Side-chain changes in a minibinder for a dienelactone hydrolase domain protein

The target is a dienelactone hydrolase domain-containing protein from Verrucomicrobiota, or possibly one domain of it.

Target sequence: MDLTRIYLTGNSMGGYGSWLWGGNSPEHFAAIAPIVGGIGAGGPKAVTKDLDKWAKNLAKVPVYAFAGAKDKVVPAERSERMVSAIRKAGGKLARIKIYPNEGHGAKRLVISSAEYYEWMFSQKRK

Starting binder sequence: MELKVKVLNPGEFDKVRDEDLDEIIRQAKKLLRNLDFVKKLVIFKHKGKKYRLTIRKKGGTLYVRVDRLN

The predicted pose of the binder on its target:
Amino acid sequence: MDLTRIYLTGNSMGGYGSWLWGGNSPEHFAAIAPIVGGIGAGGPKAVTKDLDKWAKNLAKVPVYAFAGAKDKVVPAERSERMVSAIRKAGGKLARIKIYPNEGHGAKRLVISSAEYYEWMFSQKRK
Amino acid sequence: MELKVKVLNPGEFDKVRDEDLDEIIRQAKKLLRNLDFVKKLVIFKHKGKKYRLTIRKKGGTLYVRVDRLN
């Protein structure tokens, strides 16, 4: 395995898992790409009490979040809130793309886009 | 207490298994011990090819599989 090119991603519960793993232990990953992922346990709209801790950890790694503007399961605001917290913690590399016409199924557009793969594979862990 | 690990496709998994993949799975076991039903995807490169590790927890077991992306 190339240790400088390990990436964490996933959609819905896998998006939550990407936030959770990266928020607790980012050190293995060259980049983290959560897709329509919640930012807390206890439901898709939950917000972790550890948000600031996650933000400090996620500030150490490139992050590109993906969300749907019409997502009624995991509101796009959750990804926006996490990215905003990461930026406030010094994570200049944190980005978000919000698909204006997509709901919780935004994964469909993300995984078919060259942008998602080109961004991810251009990242190299130091 | 410790989650069991079950490999769903050992033929493909064994082709890319190394100590770094084992460490990634060990970290997943630690993080997922007290969580419900979670799916995670890790994308990695091995010998110039791209792979996806899929991790799912159910009933005290981490189910893992590796698929080539190319």

Every structure and outcome here is a computed prediction, with nothing measured in a lab.

What does L41K do in the binder's second strand?

Result: Predicted binding is greatly reduced relative to the parent, meaning the best design so far. Binder L41 pairs its backbone with target T9 and rests against T9 and G10, whereas the lysine candidate has no reliable placement. A charge is probably hard to accommodate where the two strands meet.

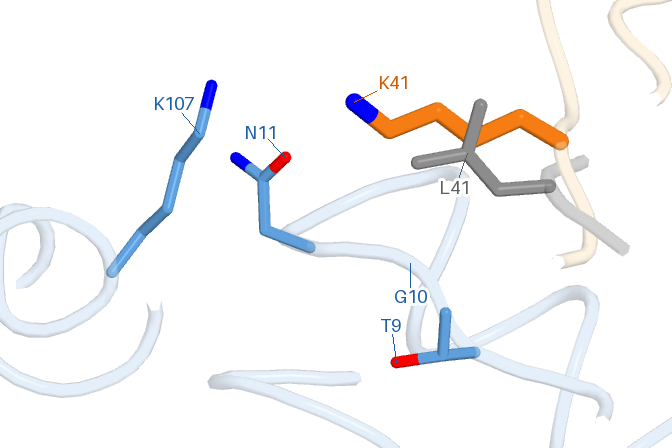
L41K overlaid on the parent's pose near target T9, G10 and N11, with the old side chain gray, the new one orange and target residues blue. These views use one predicted model apiece and draw its polar contacts as dashes; a bond that most other predictions lack is treated as absent in the text.

How does A28L fare in the binder's second helix?

Result: This mutation sharply reduces predicted binding. The parent's alanine lies against target W21, and with leucine the complex cannot be modelled with confidence. The space beside the tryptophan ring may fit little more than a methyl group.

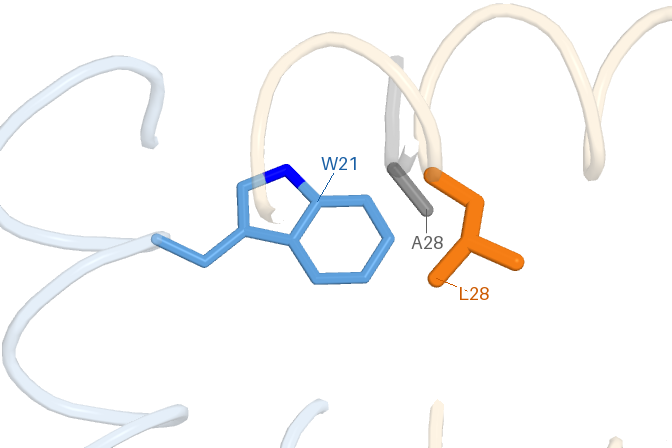
A28L overlaid on the parent's pose beside target W21.

What follows from I55Q in the binder's third strand?

Result: Predicted binding is much reduced. Binder I55 also touches target W21, and the glutamine candidate finds no dependable arrangement on the target. A polar amide is likely a poor substitute for hydrocarbon next to this ring.

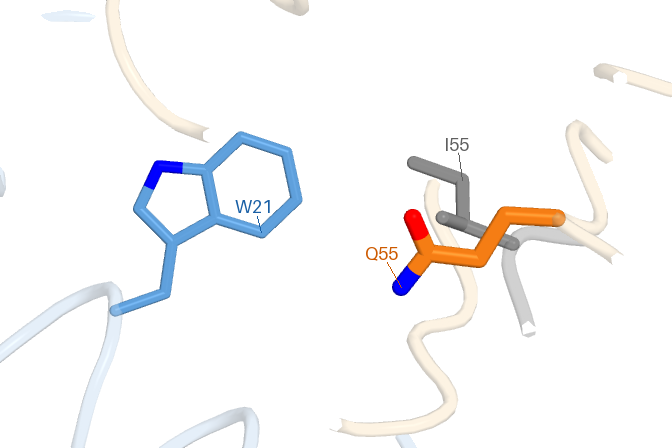
I55Q beside target W21.

What happens with L31G in the binder's second helix?

Result: Predicted binding is essentially unchanged, and the parent stays. Leucine contacts target W21 and N24, while glycine only grazes target L20. Binder L35 picks up target Y16, but binder I24 and V42 lose target W21 and F29, respectively. The leucine side chain at 31 appears dispensable.

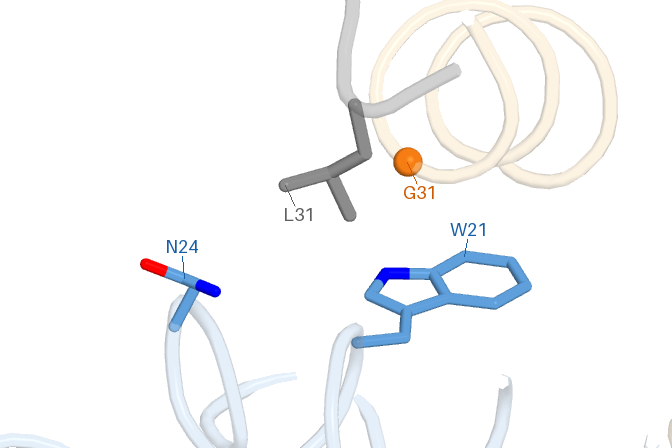
L31G with target W21 and N24.

How does L41N in the binder's second strand compare with the parent?

Result: It reduces predicted binding. The leucine's fit against target T9 and G10 gives way to an uncertain pose. Asparagine is neutral, so charge alone cannot account for both mutations here, and loss of the nonpolar leucine is a plausible shared cause.

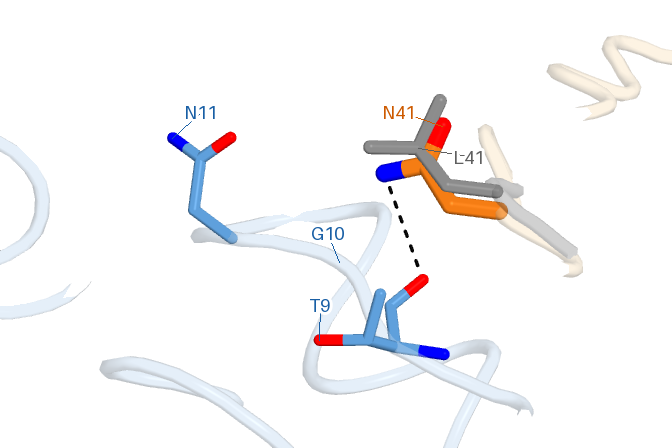
L41N with target T9, G10 and N11.

What does I43N+K45W do farther along that strand?

Result: Together the mutations greatly reduce predicted binding. In the parent, I43 pairs its backbone with target Y7 and touches target Y7, T9, M120 and F121, while K45 makes backbone hydrogen bonds to target D2 and R5. The candidate has no trustworthy pose. Asparagine may suit the largely hydrophobic patch poorly, but neither mutation is tested alone.

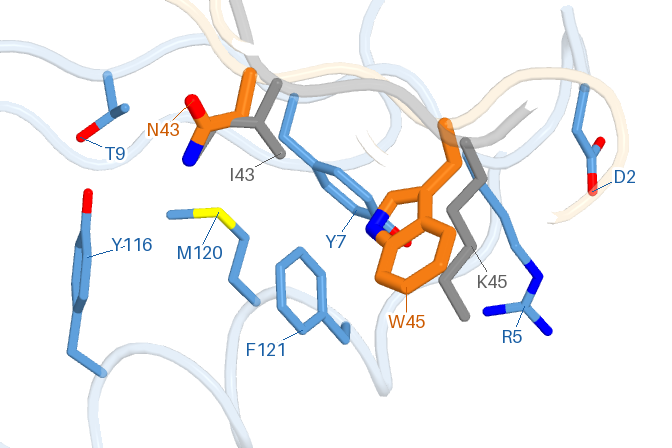
I43N+K45W overlaid on the parent's pose near target D2, R5, Y7, T9, M120 and F121.

What is the effect of K45Y in the same strand?

Result: Predicted binding is greatly improved, and this candidate becomes the parent. Lysine holds its positive charge close to target R5. Tyrosine instead hydrogen-bonds to R5 and lies against both R5 and target Y7, keeping the backbone pairing with target D2. Relief of repulsion and the added aromatic contact probably both help. Elsewhere, binder Q27 gains a hydrogen bond to target H28, while binder I24 and I43 lose target I6 and T9, respectively.

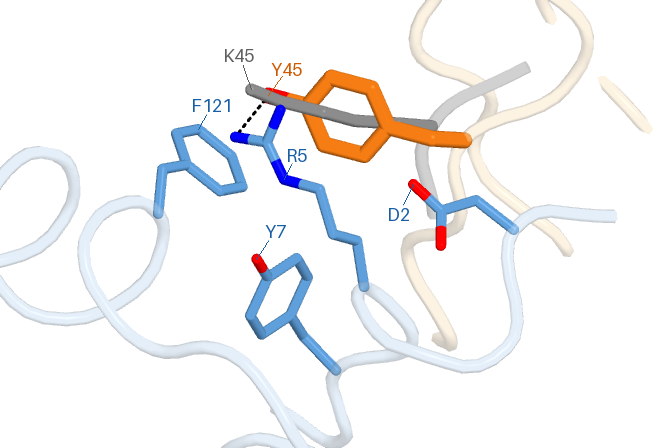
K45Y with target D2, R5, Y7 and F121.

How does L31N+F37N, spanning the binder's second helix and second strand, fare?

Result: The pair improves predicted binding, and both mutations are carried forward. Binder N31 keeps the contact with target W21 but not N24, and binder N37 only brushes target M13, which the phenylalanine leaned on. Binder V38 now meets M13, binder I24 regains target I6, and binder K40 trades target W21 for L8. Hydrogen bonds to target H28 and G17 disappear. The gain may reflect this resettling, and neither mutation can be credited alone.

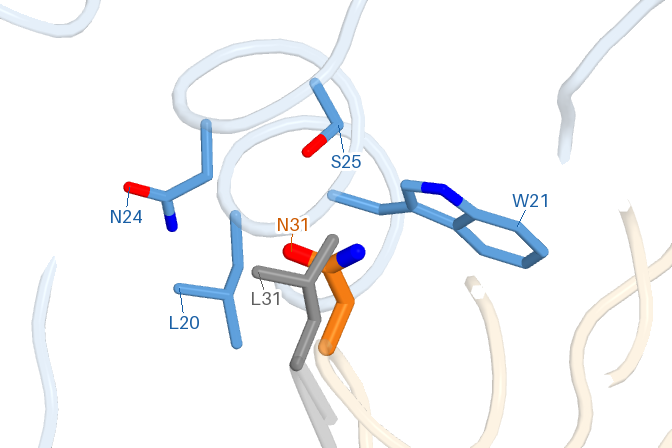
L31N with target L20, W21, N24 and S25.

What does Y45K do in this parent's second strand?

Result: Predicted binding is reduced. Lysine pairs its backbone with target D2 and R5 but lacks the tyrosine's contact with target Y7. Added contacts elsewhere, with target M1, I6 and M120, apparently do not make up for the ring.

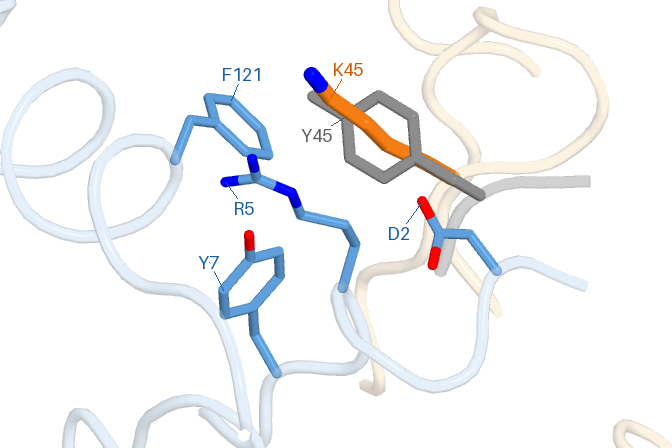
Y45K with target D2, R5, Y7 and F121.

What about Y45R at the same position?

Result: Arginine reduces predicted binding by a wide margin. The backbone link to target D2 survives, but the hydrogen bond to target R5 and the contact with target Y7 are gone. Two arginines now sit close together and probably repel each other.

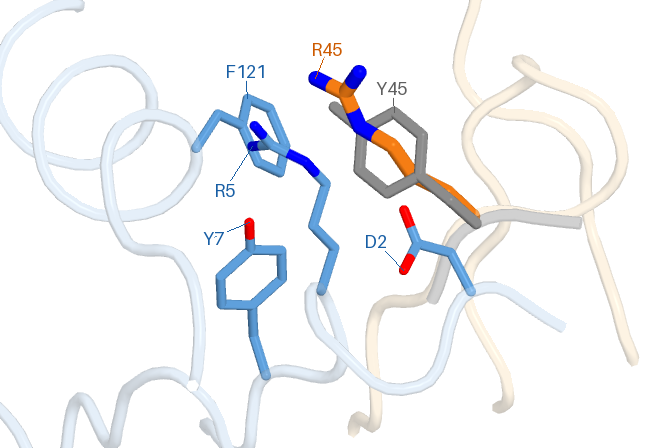
Y45R with target D2, R5, Y7 and F121.

How does L41K behave in the current parent's second strand?

Result: Predicted binding is again greatly reduced. Leucine's backbone pairing and packing with target T9 vanish, lysine makes no lasting contact, and the binder shifts on the target. The position seems to need its nonpolar side chain in this parent too.

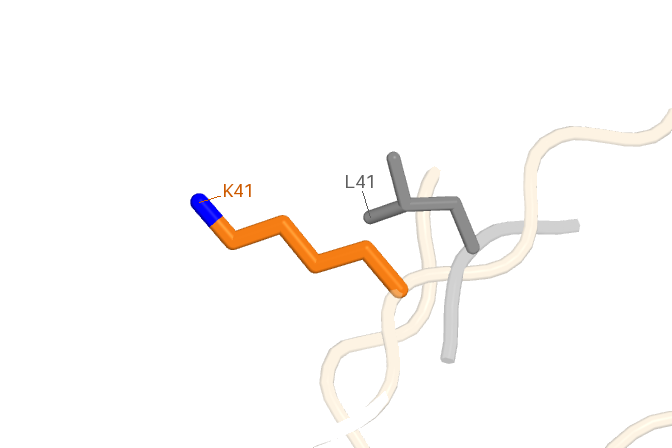
L41K with the parent overlaid on the candidate's pose and no target residue near enough to draw.

What comes of L35Y, in the loop after the binder's second helix?

Result: Predicted binding is strongly reduced. Tyrosine touches target Y16 and L20 just as leucine does, so the local contacts do not explain the outcome. Binder V42 gains target F29, but binder K40 loses target L8 and its hydrogen bonds to the backbone of target T9 and G14. The larger ring may disturb the neighboring strand.

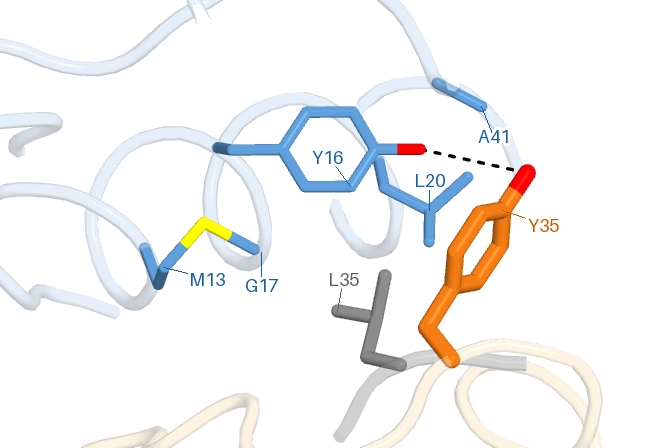
L35Y with target M13, Y16, G17 and L20.

What does I43W do in the binder's second strand?

Result: It leaves predicted binding about unchanged and is not kept. Tryptophan preserves the backbone pairing with target Y7 and the contacts with target Y7 and F121, and adds target M120. Binder H46 also gains a hydrogen bond to the backbone of target M1. The patch seems to accept a larger hydrophobic group without rewarding it.

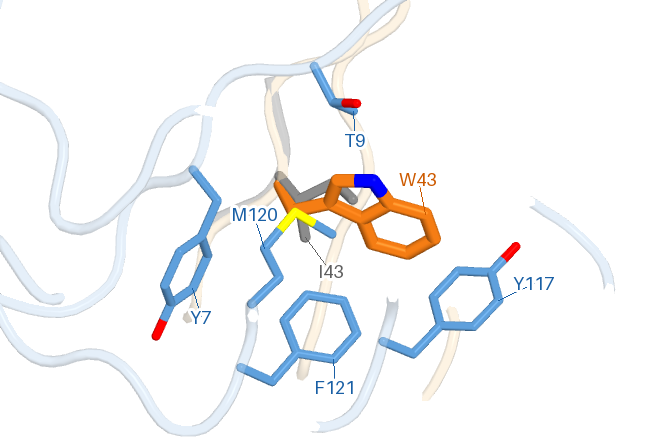
I43W with target Y7, T9, Y117, M120 and F121.

How does I24V+Y45Q, in the binder's second helix and second strand, compare?

Result: This candidate has reduced predicted binding. Binder I24 reaches target M1, I6, W21 and H28, whereas the shorter valine reaches only M1. Glutamine at 45 pairs its backbone with target D2 and R5 but misses target Y7. Either loss of packing could be responsible, despite new contacts elsewhere with target M120 and the M1 backbone.

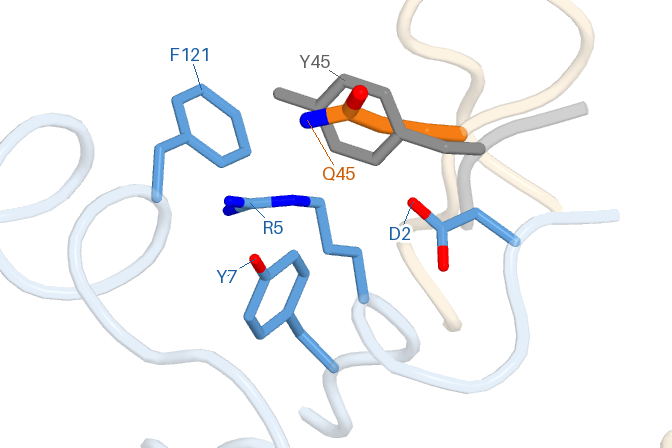
Y45Q with target D2, R5, Y7 and F121.

What is the effect of V38E, early in the binder's second strand?

Result: Predicted binding is greatly reduced. Valine sits against target M13, and the glutamate candidate cannot be placed reliably. A carboxylate is probably a poor partner for the nonpolar methionine side chain.

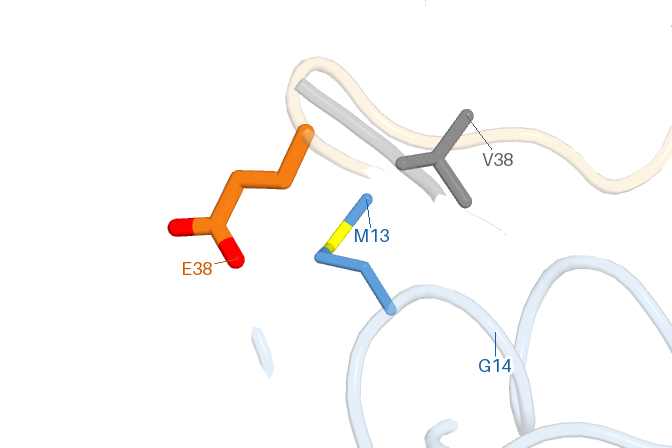
V38E overlaid on the parent's pose near target M13 and G14.

What happens with N37Y+L41K in that strand?

Result: The combination sharply reduces predicted binding. Binder N37 skims target M13 and binder L41 pairs with target T9, but neither replacement holds a consistent contact. Binder V38 also leaves M13, and binder Y45 loses its hydrogen bond to target R5. L41K alone causes a large drop in this parent, so the effect of N37Y is unclear.

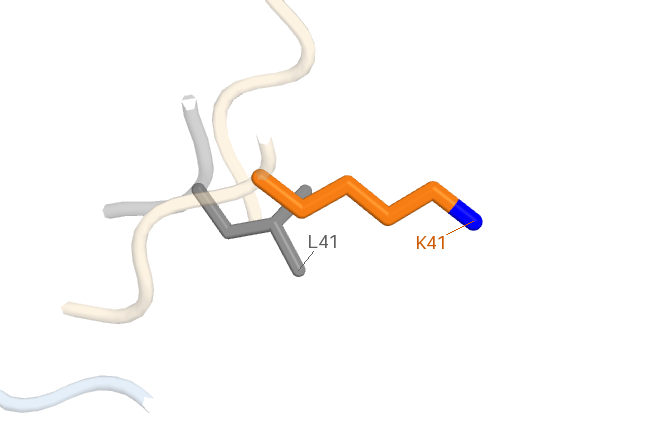
L41K from N37Y+L41K, with the parent overlaid on the candidate's pose and no target residue near enough to draw.

How does K40V fare in the binder's second strand?

Result: Predicted binding is improved, making this candidate the parent. Lysine touches target L8, G14, G17 and S18, with hydrogen bonds to S18 and the backbone of target T9 and G14. Valine gives up those bonds and nestles against target G14, G17 and W21, while binder V42 gains target F29. A compact nonpolar group may suit this glycine-lined helix face because it avoids the cost of burying a charge.

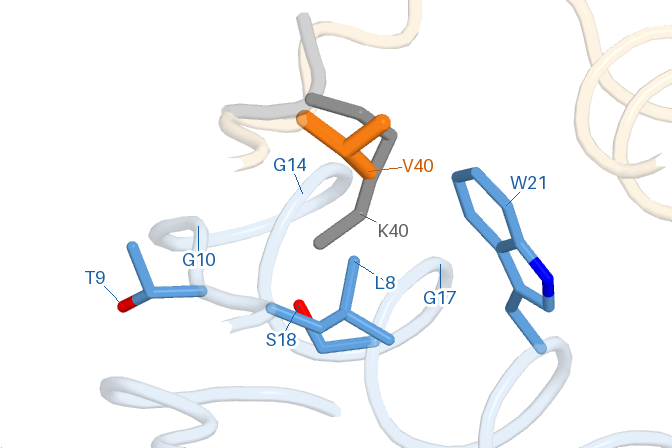
K40V with target L8, T9, G14, G17, S18 and W21.

What does L21I+N31E do in the binder's second helix?

Result: Predicted binding is roughly unchanged, and the parent stays. Isoleucine touches target M1 as leucine does. Glutamate keeps target W21 and adds hydrogen bonds to target N24 and S25. Binder Q27 gains hydrogen bonds to target W21 and E27, while binder I24 loses target M1 and I6. The new bonds may offset the lost packing, or may offer little over bonds to water.

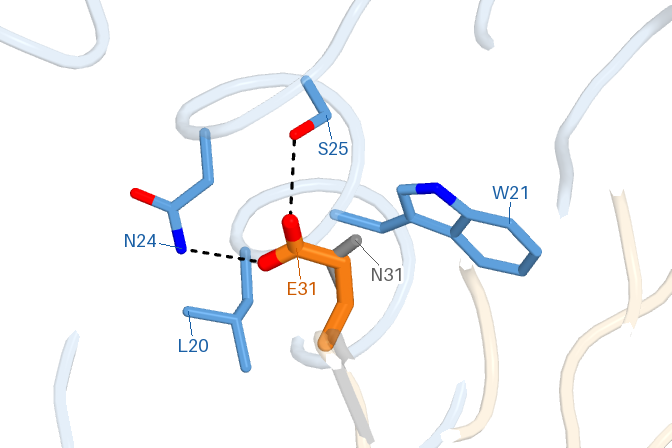
N31E with target L20, W21, N24 and S25.

Which candidate ranks highest overall?

The one carrying L31N+F37N+K40V+K45Y does, with a confidently modelled interface and predicted binding greatly improved over the start.

Final binder sequence: MELKVKVLNPGEFDKVRDEDLDEIIRQAKKNLRNLDNVKVLVIFYHKGKKYRLTIRKKGGTLYVRVDRLN

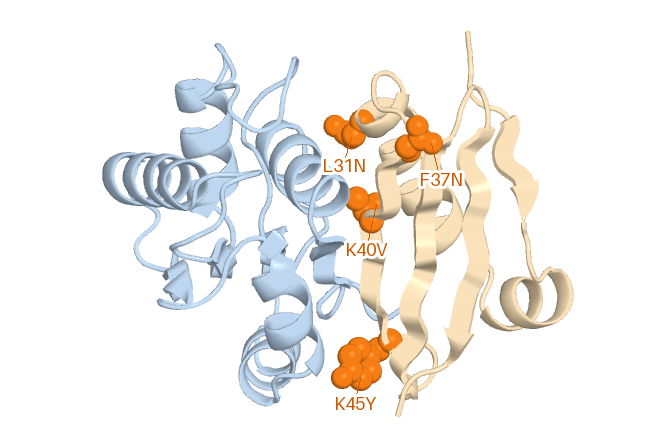
The whole final complex, with the target pale blue, the binder pale orange and the side chains that differ from the start as orange spheres.

What does this target want from a binder?

The predictions favor a binder strand whose backbone pairs with target T9, Y7 and D2 through positions 41, 43 and 45. They favor leucine at 41, a hydrophobic residue such as isoleucine or tryptophan at 43, and tyrosine at 45 against target R5 and Y7. Earlier in that strand, valine suits both 38, beside target M13, and 40, against target G14, G17 and W21.

They also favor nonpolar packing around target W21 from binder I24, A28, V42 and I55, with 28 kept small. Binder position 31 is tolerant, and extra hydrogen bonds near it bring no evident predicted gain. The changes to avoid are charge at binder 38, 40 or 41, positive charge at 45, polar amides at 41 or 55, and added bulk such as leucine at 28 or tyrosine at 35.